The starting design is a 63-residue minibinder with three helices, set against a CENP-V/GFA domain-containing protein from Pyricularia oryzae. All structures here are models, and all binding effects are predicted from them rather than measured.

Target sequence: MTTLRGHCVCGQVAYSVELDSAEDARTSLCHCTSCKRAFGTENGVTTKVPVQGFTYTRGTPKQHKQTGNGVIREFCGDCGAYLCEYGEAAAEKFRYVAWGSFDDQDRDKVPPKGEFFCSQRDGWMPEVPGVFHKQEIKE

Starting design: YRLEDAKSAEEEMAILREMANDPDAAFAVEMFIDLYDRNLGMLSPRRREVYEVAKEARAKLRQ

Predicted structure:
Amino acid sequence: MTTLRGHCVCGQVAYSVELDSAEDARTSLCHCTSCKRAFGTENGVTTKVPVQGFTYTRGTPKQHKQTGNGVIREFCGDCGAYLCEYGEAAAEKFRYVAWGSFDDQDRDKVPPKGEFFCSQRDGWMPEVPGVFHKQEIKE
Amino acid sequence: YRLEDAKSAEEEMAILREMANDPDAAFAVEMFIDLYDRNLGMLSPRRREVYEVAKEARAKLRQ
């Protein structure tokens, strides 16, 4: 049994994630354009968790549905901090938690295991060693 | 011809079917599915076929 906790920058929105095991959560970096824009950095770092264990314990996030791809993004409506995202088609299955919003003691429990859209990694950014790498999704 | 470097749907499906019989491949199949689960709204019909093959491989590896 593992519990991960986090909150937005101002603390008004907080959550907990209850897992049977830390192995039920997987963290990945994504270099796609949508992640760069959504996170405001070179990549987006998210932790995939089952939805059943994810609960907002304080406050309510604001939502935005991204046009064209069905991604729902949840963030603090007051401070703007990014909290999680998920595909509308998978809303009853899992959440992708913004890894940086975890409390410090919980981030160490869920280190990166994968790196996605590596073909779009900016040239100054080093590759994460020892994880799964996928260059792209193409037709 | 590893799943990480495969570029076509045909290559990915062939590799996934092979991986379904290799217990050492289970983690890679899980990560591949994590990528697709995040992008479900953007998958073409061809890429949805890849996704279904990946889920079949996962099911066999979890037995």

Helix 2 makes most of the contact. Its M31 and L35 rest on a largely hydrophobic target surface that includes F116, F117, F132 and I137, while its E30, D34 and D37 form salt bridges at target R26 and K48. The binder's N-terminal loop and the start of helix 3 meet the target's C-terminal stretch. Each design below is built on the best so far, called the template, and compared with it.

What happens with D5V in the N-terminal loop and E30T in helix 2?

Prediction: The design ranks about the same, and the template stays. D5 only grazes target Q135, and valine makes no lasting contact. T30 lies against target R26 in place of a salt bridge, which suggests that this charge pair is dispensable.

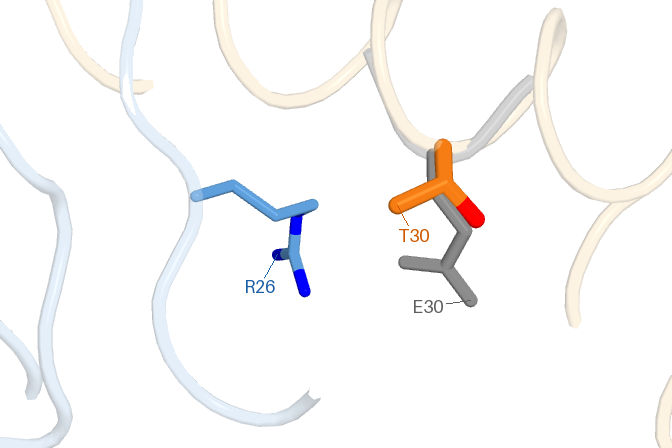
E30T beside target R26, with the old side chain gray, the new one orange and target residues blue. In every panel, a dashed line is a polar contact in that particular model; the text follows the consensus of the predictions, so the two can differ.

How do R38Q in helix 2 and R47Q in helix 3 affect the design?

Prediction: Computed binding goes up, and this becomes the template. Q38 trades a salt bridge with target E85 for hydrogen bonds to E85 and T46, keeping its packing and backbone hydrogen bond with Y96. Q47, like the arginine, rests on target I137 and bonds to the K138 backbone. Neutral amides may suit these sites by hydrogen bonding without confining a charge, though the two effects cannot be separated.

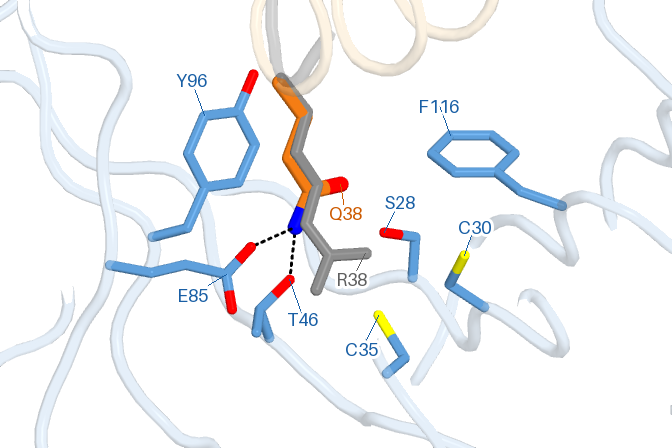
R38Q among target T46, E85, Y96 and F116.

What about A9Q in helix 1 with L35K in helix 2?

Prediction: Predicted binding is far weaker, so both changes are dropped. No reliable pose emerges. A9 only skims target K138 and E139, but L35 nestles among target F116, F117, K134 and I137. A positive charge in that mostly nonpolar site is the likelier problem, although A9Q may contribute.

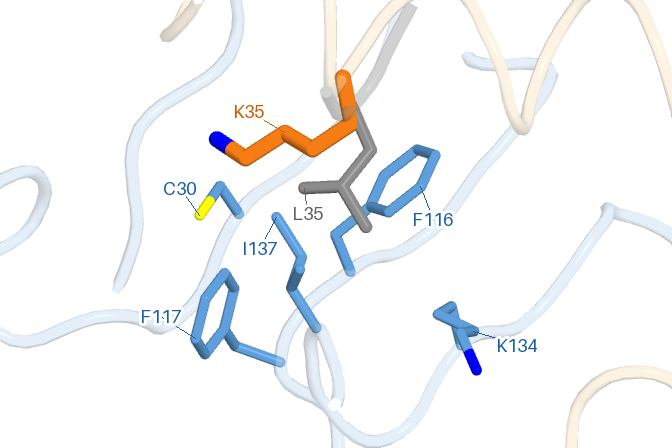
L35K with target F116, F117, K134 and I137.

What does Q47D do at the start of helix 3?

Prediction: Predicted affinity is lower, and Q47 stays. Aspartate still touches target I137 but loses the hydrogen bond to the K138 backbone. Arginine and glutamine both make that bond, so the site probably favors a longer side chain that can donate a hydrogen bond.

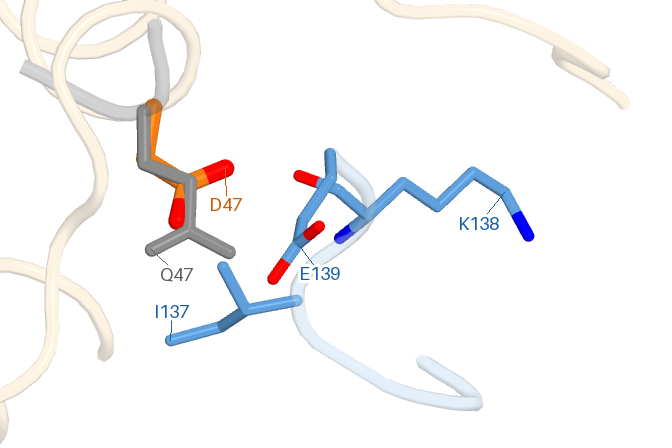
Q47D next to target I137, K138 and E139.

How does A9S fare in helix 1?

Prediction: Computed binding is essentially unchanged, and A9 remains. Where alanine brushes target K138 and E139, serine forms a hydrogen bond to the E139 backbone. At this edge, the bond may merely replace one with water.

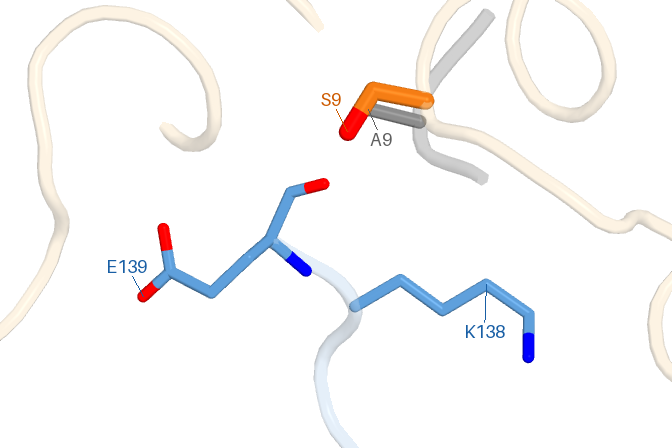
A9S near target K138 and E139.

What follows from Y1Q at the N-terminus and F32N in helix 2?

Prediction: The design ranks higher and takes over as the template. Y1 has no steady partner, whereas Q1 lies on target F132 and bonds to the H133 backbone. F32 leans on target K134, while N32 hydrogen bonds to it and touches F132. Binder A9 also gains a backbone pairing with target E139, as nearby contacts with K138 fade. Both amides plausibly suit this partly polar rim, but neither is tested alone.

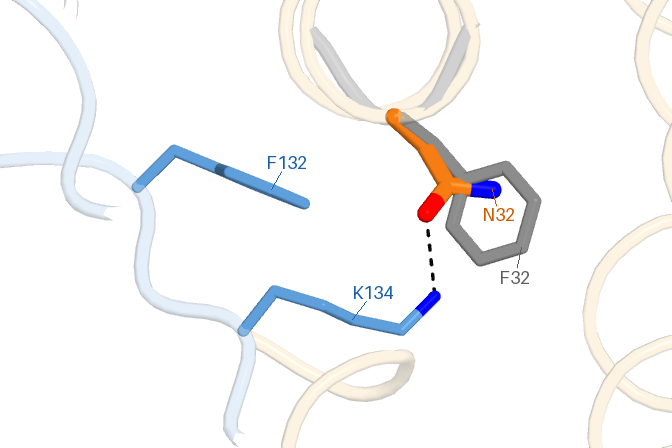
F32N beside target F132 and K134.

What if Q1F is paired with E30M?

Prediction: Computed binding goes down sharply, and the template is kept. The pose shifts, and neither new side chain holds a contact. Q1's interactions with target F132 and H133 disappear, as does E30's salt bridge with target R26. Since the design with T30 tolerates losing that bridge, position 1 is the stronger suspect, though methionine could carry its own cost.

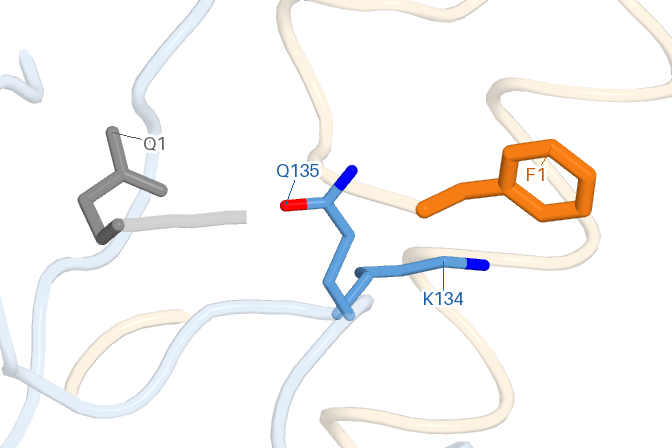
Q1F near target K134 and Q135, with the old binder laid onto the new pose.

How does the design respond to S8L, just before helix 1?

Prediction: It ranks far lower, so S8 is retained. The model finds no dependable pose, although serine only brushes target K138 and E139. These contacts do not explain the loss. Serine often caps the start of a helix, a role leucine cannot fill.

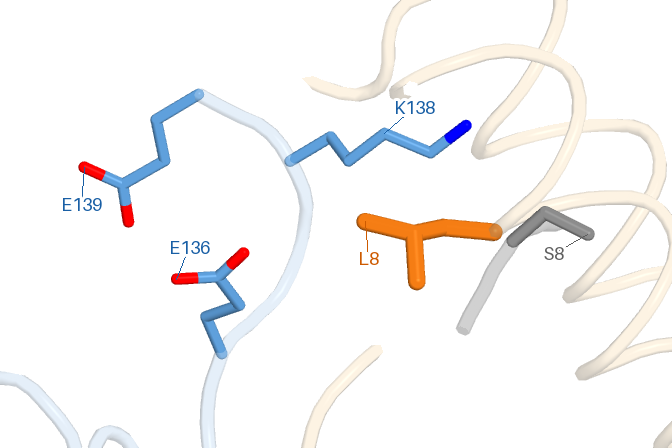
S8L near target E136, K138 and E139.

What is the effect of Y36K in helix 2?

Prediction: Predicted affinity is much lower, and the change is discarded. Y36 lies against target I137, and with lysine there is no trustworthy pose. The ring may both cover that hydrophobic residue and support the binder's fold, which a flexible, charged chain would do poorly.

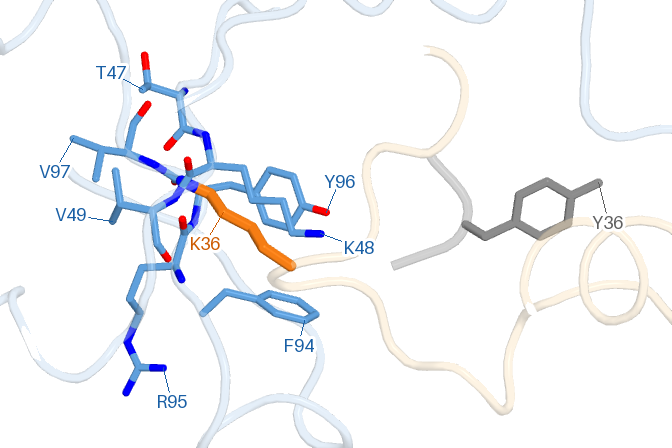
Y36K with target K48, F94 and Y96, the variant laid onto the earlier design's pose.

What does E4R do in the N-terminal loop?

Prediction: Predicted binding is stronger, and R4 joins the template. Like glutamate, arginine rests on target H133, but it adds a salt bridge to target E127 and a backbone pairing with Q135. These gains apparently outweigh the nearby positive charge of target R121 and the loss of binder N39 and L43 contacts with target I137.

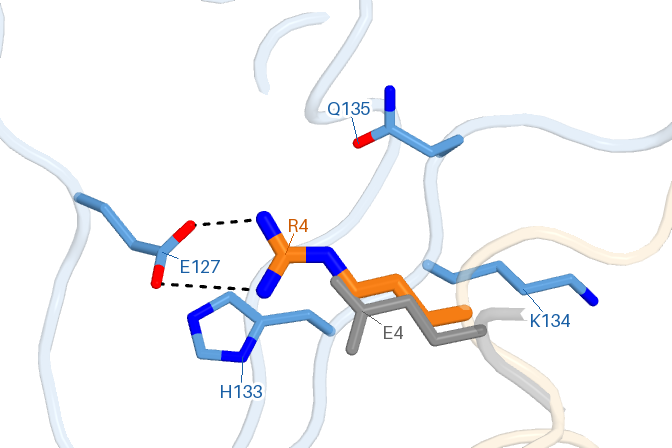
E4R with target E127, H133, K134 and Q135.

How do F27Y and D37N play out in helix 2?

Prediction: The design ranks much lower, and neither change is kept. F27 rests on target R26 and K113. Tyrosine leaves R26, bonds to the K113 backbone and touches target F132. N37 loses aspartate's salt bridge with target K48 and makes only glancing contacts. The lost charge pair is a plausible cause, but F27Y may share the blame.

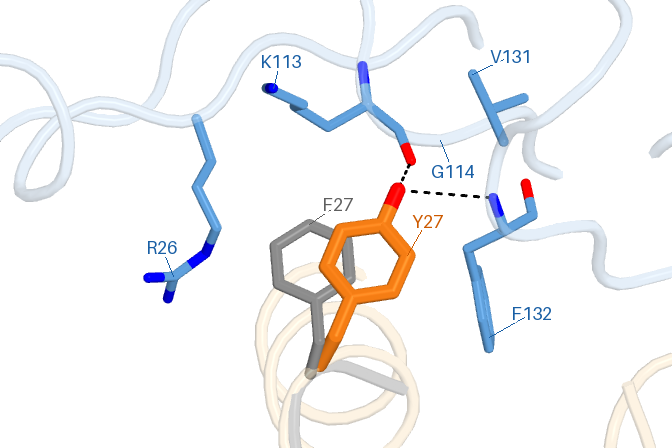
F27Y among target R26, K113 and F132.

What happens when D37W is combined with Q47F?

Prediction: Predicted binding is much weaker, and the template stands. No convincing pose is found. Tryptophan cannot reproduce D37's salt bridge with target K48, nor can phenylalanine make Q47's hydrogen bond, now to the target I137 backbone. Either loss, or the added bulk, could be responsible.

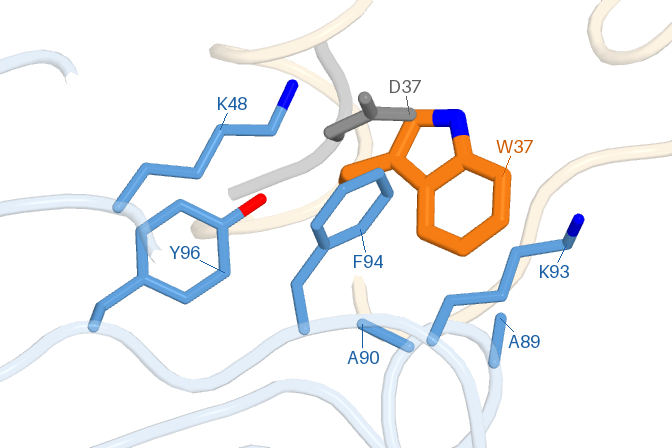
D37W near target K48, F94 and Y96.

What about E18A in helix 1 with F27L in helix 2?

Prediction: Predicted affinity is about level, so the template carries on. Position 18 has no steady target contact with either residue. L27 gives up the ring's packing on target K113 and only grazes R26, while binder E30 settles against R26, perhaps compensating.

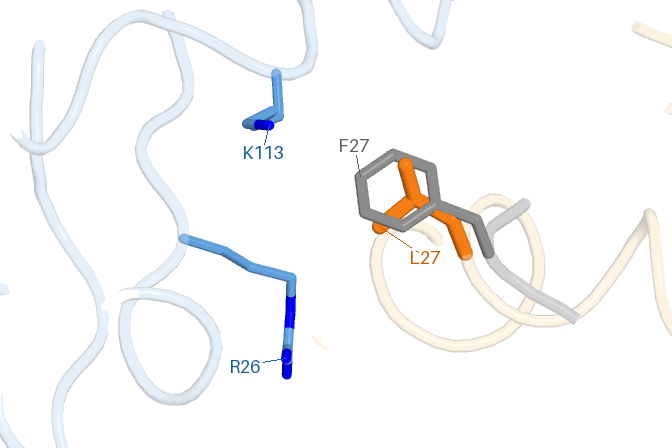
F27L beside target R26 and K113.

How do K55L and K60R in helix 3 compare?

Prediction: The ranking hardly moves, and both lysines stay. Neither position engages the target before or after, which fits the lack of effect.

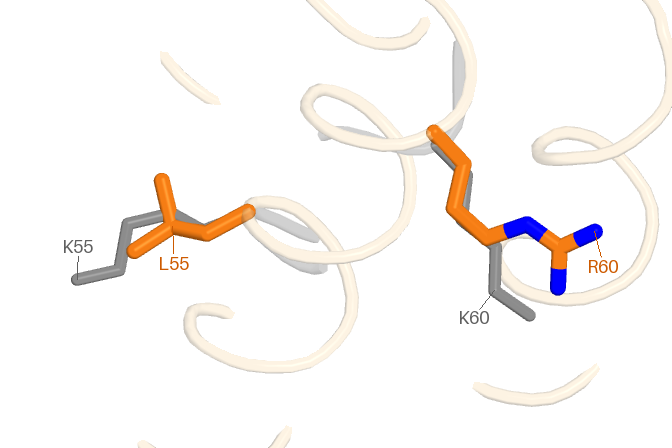
K55L and K60R, with no target residue close enough to be drawn.

What does F27L do alone?

Prediction: Computed binding holds about steady, and F27 stays. Leucine again loses the packing on target K113 and just brushes R26, with binder E30 leaning on R26. An aromatic ring seems unnecessary here.

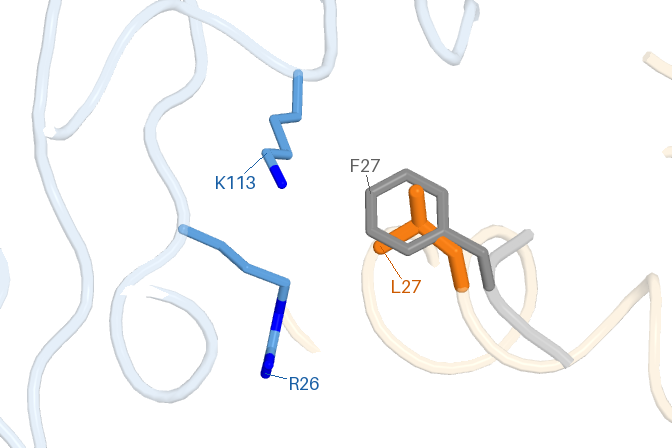
F27L as a single change, with target R26 and K113.

What comes of F27H together with L35F?

Prediction: Predicted affinity is lower, and the template is unchanged. H27 leaves target R26 and only skims K113. F35 keeps leucine's partners and adds target E136, but other binder contacts vanish: Y36 with target I137, Q38's hydrogen bond to E85 and R4's backbone pairing with Q135. Because the design with L27 tolerates reduced contact, crowding by F35 seems likelier, though histidine is not ruled out.

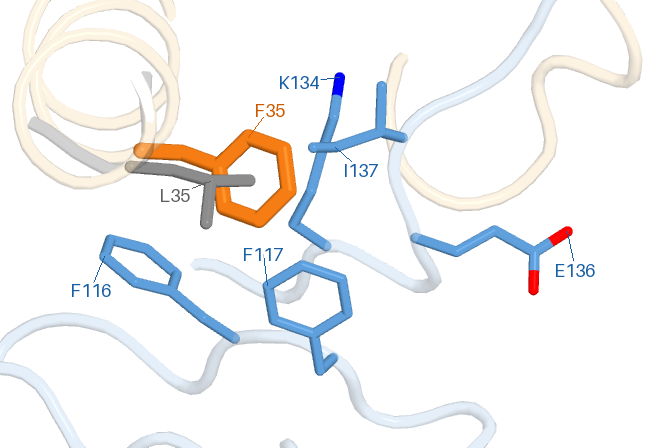
L35F among target F116, F117, K134, E136 and I137.

What does E18A do alone?

Prediction: The design ranks about the same, and E18 remains. Neither glutamate nor alanine makes lasting contact with the target from this part of helix 1.

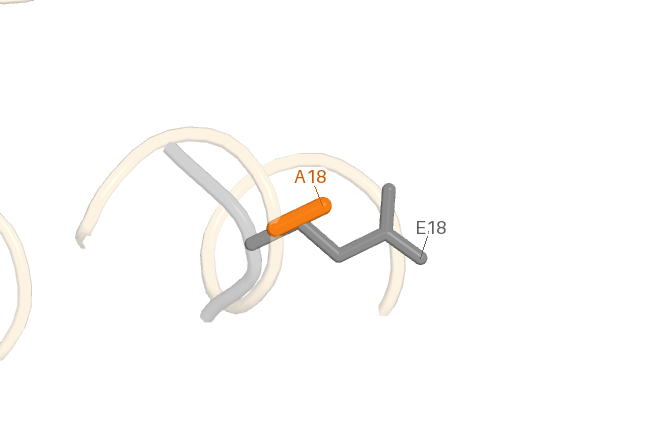
E18A, with no target residue near enough to be drawn.

The best design overall carries Y1Q, E4R, F32N, R38Q and R47Q. It ranks far higher than the start, and its interface is predicted with confidence.

Final design: QRLRDAKSAEEEMAILREMANDPDAAFAVEMNIDLYDQNLGMLSPRQREVYEVAKEARAKLRQ

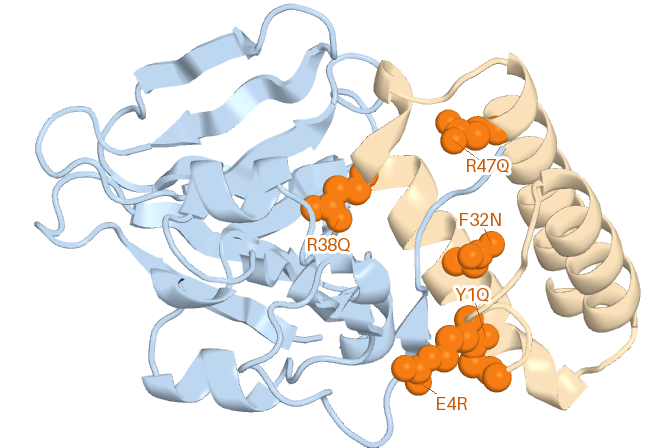
The final complex, with the target pale blue, the binder pale orange and side chains that differ from the start as orange spheres.

For this target, the predictions favor a hydrophobic center on helix 2, with M31, L35 and Y36 covering target F116, F117, F132 and I137. Beside it, they favor acidic D34 and D37 facing target K48, although D34 and M31 are never varied. Around the rim, the preferred designs have amides at binder positions 1, 32, 38 and 47 for hydrogen bonding, and an arginine at 4 that reaches target E127.

The predictions argue against lysine at binder position 36, leucine at 8 and aspartate at 47. Paired changes also suggest avoiding charge or extra bulk at 35, an aromatic ring at 1 and loss of the acid at 37. There is room for serine at 9, leucine at 27 and probably threonine at 30, while the changes tried at 18, 55 and 60, away from the interface, make little predicted difference.